The starting design was an 87-residue minibinder that laid its first strand along a strand of its target, a eukaryotic glycine cleavage system H protein.

Target sequence: MQCEDEITIGISSYAQENLGDVVYVSLPQVGDTVKEKDVIGEVESVKATSNVYSPVDGTVSAVNENLKDEPGLVNQSPEEKGWLIKVKCSEIPKGLMDEAAYKKFLE

Starting binder: SINEDEVVEKAVEIVKKRFDADVEVIQVIWFKYPADDDDDDDDYYLVLFIIMRPKDSDDEDDDIVVYAIIRRSKDGDDKFKKLVIIQ

Binder residues Val25 to Tyr33 formed the middle of the interface, flanked by a helix and further strands. The structures and effects described here were all computed: a structure prediction, rather than an experiment, decided each outcome. Each mutant was made from the best design so far and compared with it, and only improvements were kept.

## Asp37 to Gly

Binder Asp37 lay in a loop with no lasting target contact. Replacing it with Gly was expected to make little difference. Gly made no contact either, so the lost charge probably mattered little to the interface.

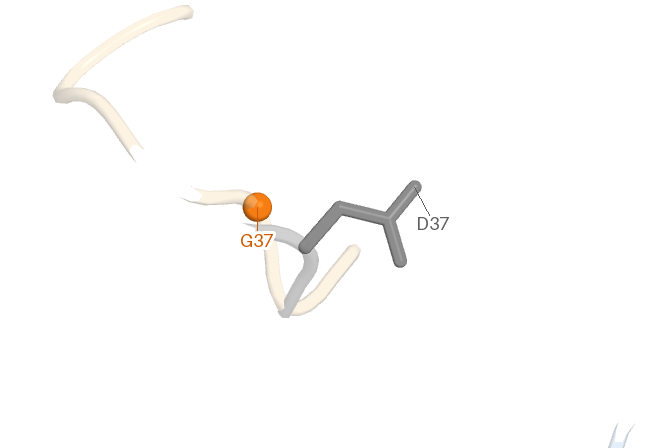
Asp37 to Gly, with old side chains gray, new ones orange and target residues blue in these close-ups, though none is near enough to appear here. The close-ups each come from a single predicted structure, whose polar contacts are dashed; some don't hold up in repeat predictions, and the text doesn't count them.

## Val28 to Leu

In the binder's first strand, Val28 rested against target Ser12 and Tyr14, its backbone hydrogen-bonded to Ser12. Leu was expected to hurt. It touched both residues but lost the hydrogen bonds, as did binder Gln27 with target Ser50 and Asn51. The longer side chain may have pushed the strand out of position.

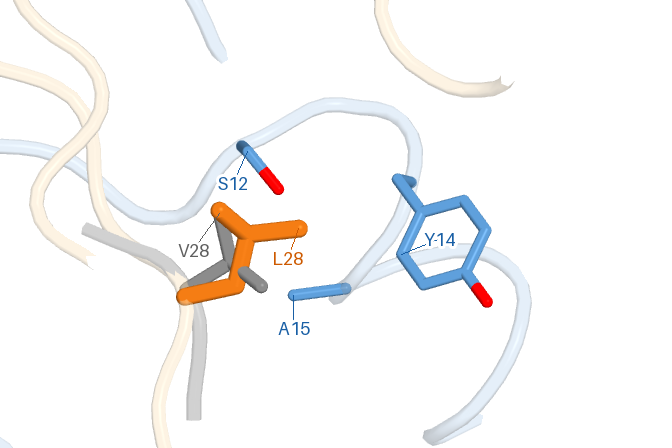
Val28 to Leu beside target Ser12, Tyr14 and Ala15.

## Val65 to Phe

Val65, in the binder's third strand, leaned on target Lys37. The substitution to Phe was expected to help, and it was carried forward. The ring kept Lys37 and also reached target Tyr53, probably covering an aromatic surface that Val was too short to meet.

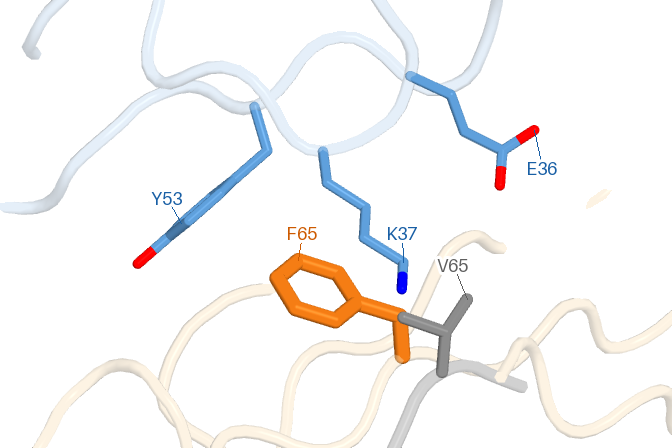
Val65 to Phe with target Glu36, Lys37 and Tyr53.

## Asp43 to Tyr

Binder Asp43 occupied a loop and had no steady partner on the target. Tyr here was expected to hurt badly. It found no partner either, but the binder shifted, separating its Val25 from target Tyr14 and its Trp30 from target Ser12. Local contacts did not explain the movement.

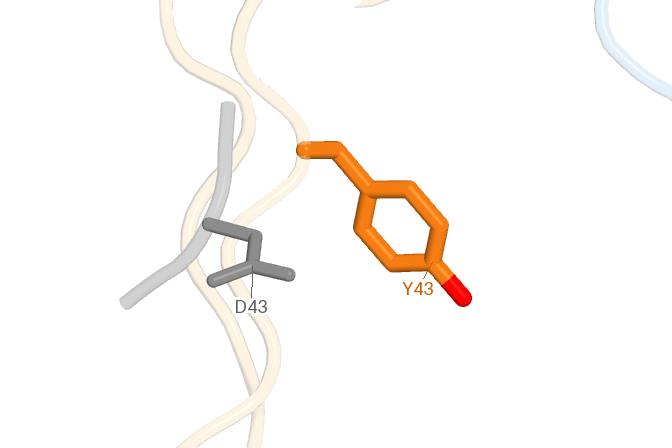
Asp43 to Tyr, with the old binder laid onto the new pose and no target residue near enough to draw.

## Lys32 to Arg

Lys32, in the binder's first strand, formed a salt bridge with target Glu79. Arg was expected neither to help nor to hurt. It only grazed target Ile7, Thr8 and Glu79, which suggested that this salt bridge was dispensable.

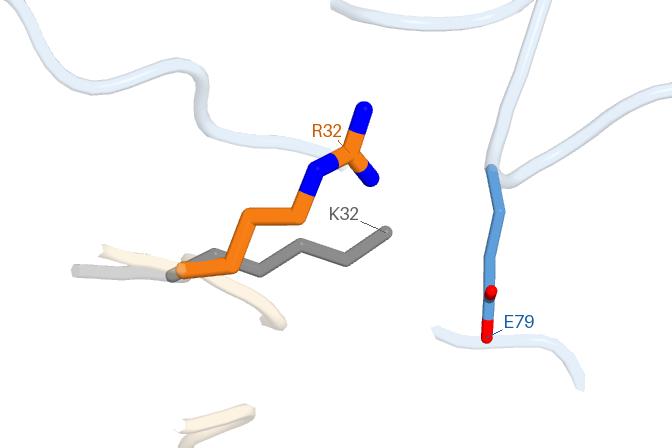
Lys32 to Arg near target Glu79.

## Gln27 to Lys

Binder Gln27 hydrogen-bonded to target Ser50 and the backbone of Asn51 while lying against Tyr53. The Lys mutant was expected to hurt binding severely. Of those contacts, only the Ser50 bond survived. An amide can both donate and accept hydrogen bonds, whereas Lys only donates and brings a charge, which probably suited this site poorly.

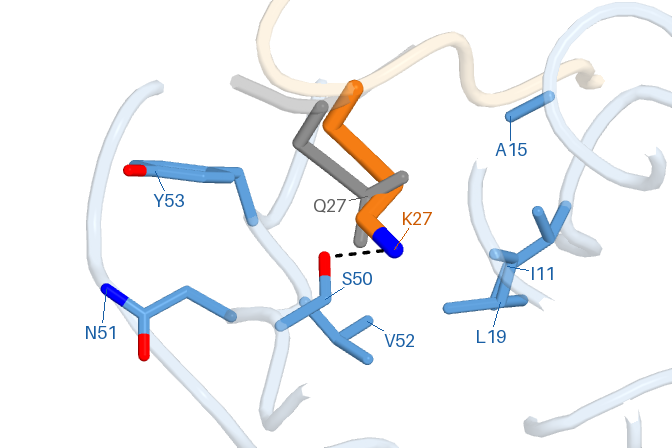
Gln27 to Lys among target residues including Ser50, Asn51, Val52 and Tyr53.

## Tyr45 to Ile and Lys82 to Tyr

Tyr45, in the binder's second strand, brushed target Glu99, while Lys82, in its fourth, brushed target Gly95 and Glu99. Together the substitutions were expected to hurt greatly. The binder moved, leaving Ile45 in faint contact with target Leu96, and Tyr82 with target Tyr102. Removing a positive charge near an acidic surface may have contributed, but neither substitution was tested alone.

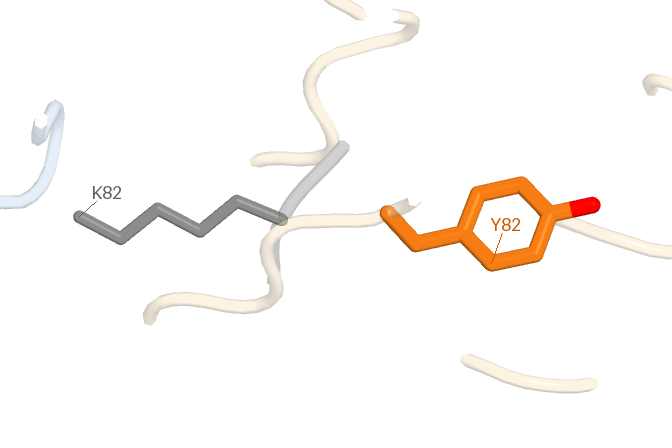
Lys82 to Tyr, with the old binder laid onto the new pose and no target residue in range.

## Lys10 to Arg

Lys10 sat in the binder's helix without engaging the target. No appreciable change was expected from Arg, which kept the charge and likewise formed no steady contact.

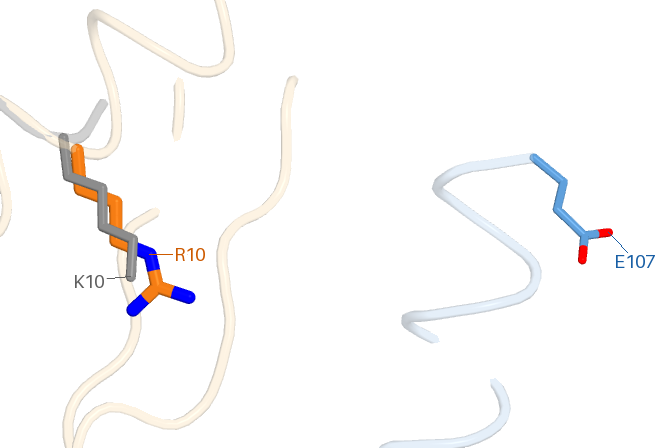
Lys10 to Arg with target Glu107.

## Tyr33 to Phe

Binder Tyr33 lay against target Leu96 and hydrogen-bonded to its backbone. Phe was expected to serve about equally well. It lost the bond but kept Leu96 and added target Ala100, so the hydroxyl appeared unnecessary.

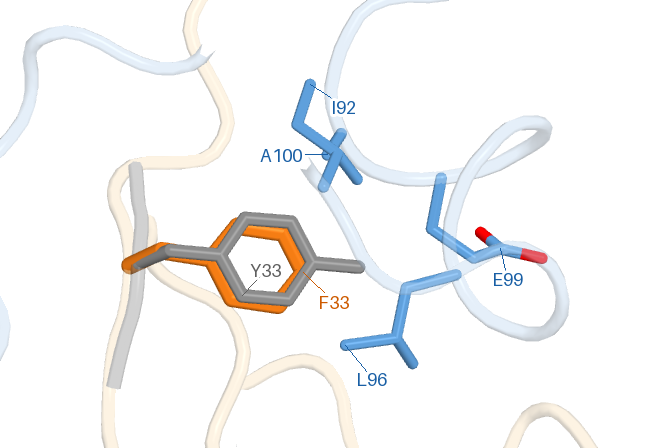
Tyr33 to Phe beside target Ile92, Leu96, Glu99 and Ala100.

## Tyr67 to Leu and Lys81 to Arg

Tyr67, in the binder's third strand, hydrogen-bonded to target Glu36 and the Pro55 backbone and touched Pro93 and Leu96. Binder Lys81 skimmed target Glu99. This pair of substitutions was expected to hurt. Leu67 retained only a slight contact with Glu36, while Arg81 behaved much as Lys had. Losing the Tyr ring and hydroxyl was the likelier cause, though it was not isolated.

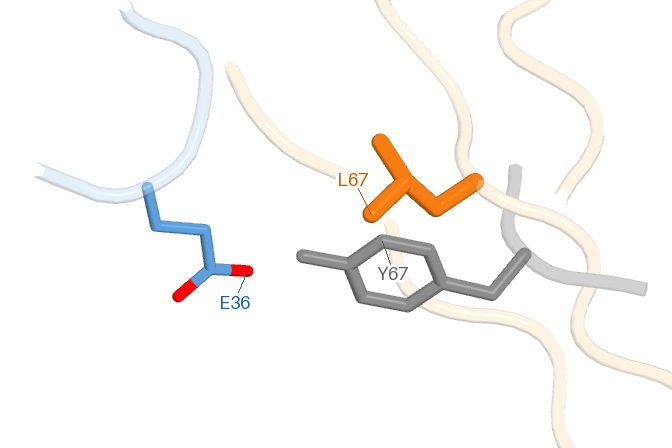
Tyr67 to Leu near target Glu36, with the old binder laid onto the new pose.

## Phe31 to Tyr

Binder Phe31 sat in a hydrophobic patch of target Ile7, Ile9, Pro55, Val56 and Leu96. With Tyr, expected binding stayed about level. The ring exchanged Leu96 for target Pro93 and kept the rest, so the patch seemed to accept either aromatic residue.

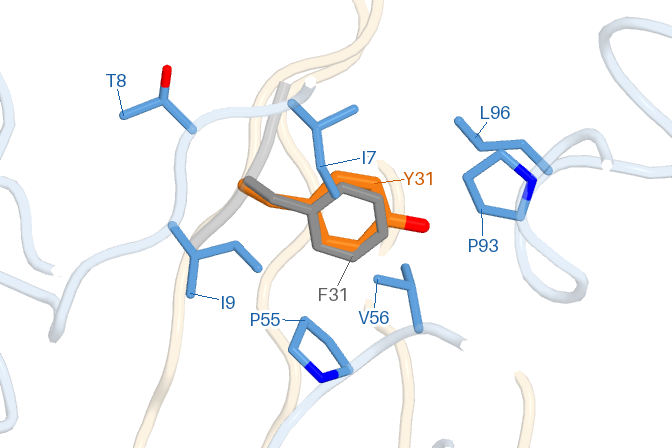
Phe31 to Tyr among target residues including Ile7, Ile9, Pro55, Val56, Pro93 and Leu96.

## Ile29 to Leu and Ile86 to Asn

Binder Ile29 touched target Val52 and Pro55, and Ile86, in the binder's tail, touched target Glu36 and Lys37. The double substitution was expected to be neutral. Leu29 met target Ile11, Val52 and Tyr53, while Asn86 hydrogen-bonded to Glu36 and Lys37. The new contacts may simply have balanced the old.

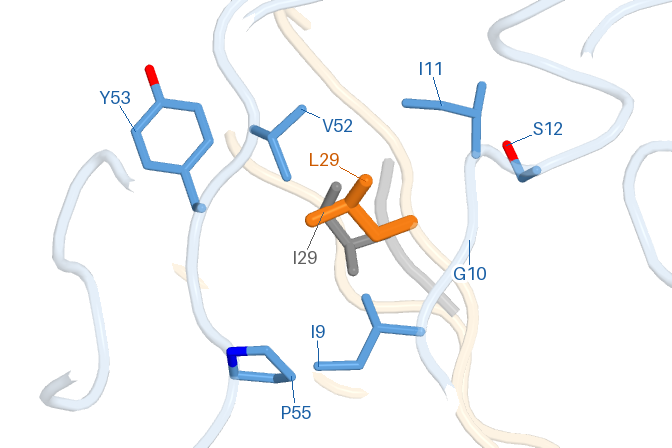
Ile29 to Leu with target residues including Ile11, Val52, Tyr53 and Pro55.

## Trp30 to Phe and Lys81 to Leu

Binder Trp30 spanned target Thr8 to Ser12, Pro78, Glu79 and Trp83, hydrogen-bonding to the backbones of Gly10, Ile11 and Pro78. Binder Lys81 scarcely reached target Glu99. The substitutions were expected to hurt sharply. In a shifted pose, Phe30 kept the Gly10 bond but lost the others, along with Thr8, Ser12 and Trp83. Leu81 gained a backbone bond to target Met97. The smaller ring, lacking the indole NH, was a plausible cause, although the two effects could not be separated.

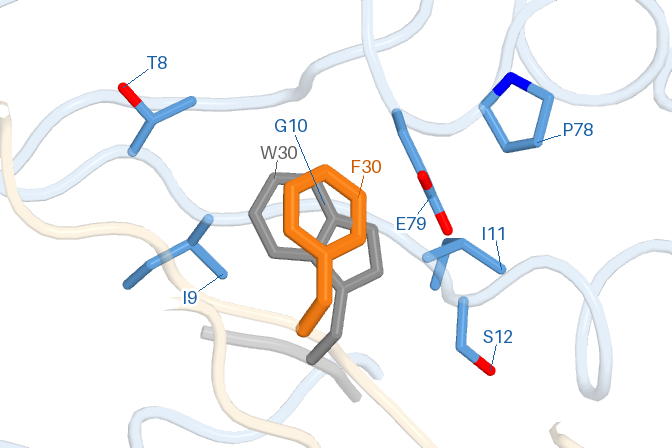
Trp30 to Phe against target Thr8 to Ser12, Pro78 and Glu79.

## Asp36 to Pro and Asp63 to Asn

Both residues lay in binder loops, Asp36 without a steady contact and Asp63 just reaching target Tyr53. The pair was expected to help, and this mutant became the best design so far. Pro36 settled on target Ala100 and Ala101, while Asn63 remained marginal. Added nonpolar contact, a stiffer loop or less negative charge facing an acidic target could each have contributed.

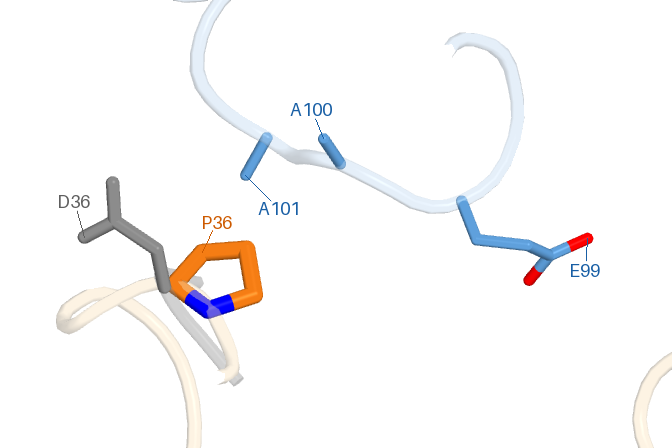
Asp36 to Pro beside target Glu99, Ala100 and Ala101.

## Asp43 to Tyr and Lys82 to Glu

Binder Asp43 still had no partner, whereas binder Lys82 now formed a salt bridge with target Asp98 and lay against Glu99. Changing both was expected to hurt. Neither new residue held a target contact. Glu82 was probably repelled by the acidic pair, but Tyr43 could also have been responsible.

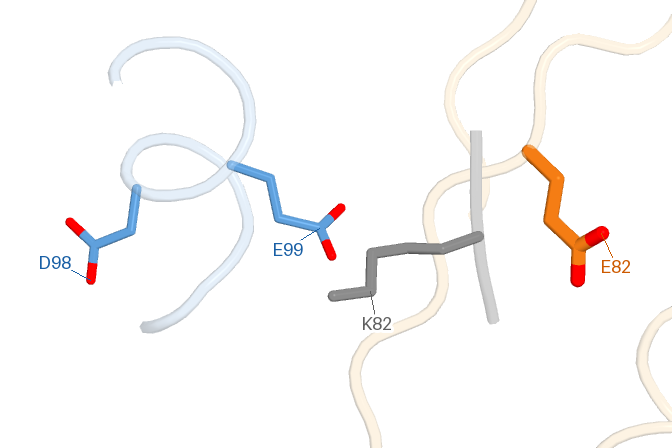
Lys82 to Glu with target Asp98 and Glu99.

## Asp43 to Tyr, with Lys82 retained

The noncontacting binder Asp43 was next replaced alone, in the design carrying Pro36 and Asn63. Once more, Tyr was expected to hurt badly. It made no steady contact, yet the binder shifted and again lost contacts with target Ser12 and Tyr14. An indirect effect on the loop was possible, but the contacts did not explain why the penalty had been milder alongside Glu82.

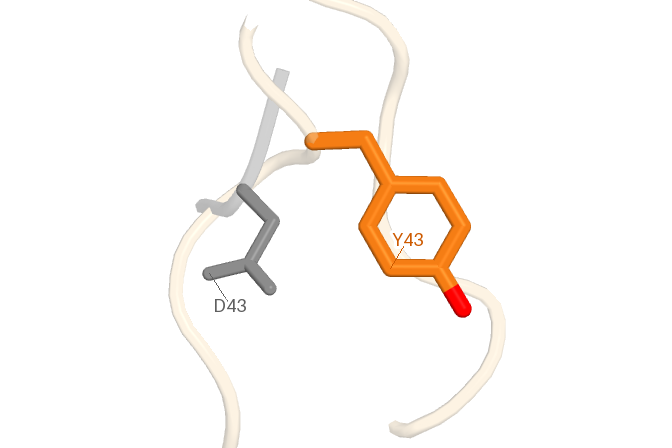
Asp43 to Tyr, with the old binder overlaid on the new pose and no target residue close enough to show.

## The resulting design

The best design overall carried Val65 to Phe, Asp36 to Pro and Asp63 to Asn. It was predicted to bind far better than the start, with a confidently modelled interface.

Final binder: SINEDEVVEKAVEIVKKRFDADVEVIQVIWFKYPAPDDDDDDDYYLVLFIIMRPKDSDDEDDNIFVYAIIRRSKDGDDKFKKLVIIQ

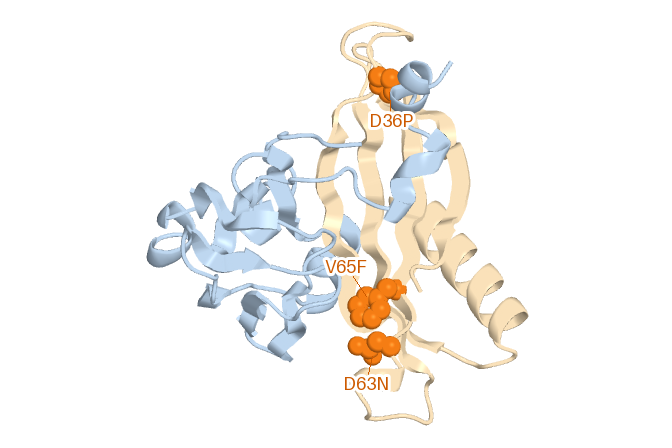
The final complex, with the target pale blue, the binder pale orange and the side chains that differ from the start as orange spheres.

The predictions favored a binder whose first strand stayed hydrogen-bonded to target Gly10 and Ser12. Along that strand, they preferred an amide at position 27, compact Val at 28 and probably Trp at 30, while accepting Phe or Tyr at 31 and 33. Around it, they favored an aromatic ring at binder position 65 reaching target Tyr53. Paired substitutions gave less certain support to binder Tyr67, to Pro36 against target Ala100 and Ala101, and to a positive residue at 82 facing target Asp98 and Glu99.

The changes to avoid in the binder were Lys at 27, Leu at 28, probably smaller side chains at 30 and 67 or loss of Lys82, and Tyr at 43, which was predicted to weaken binding without any steady target contact of its own.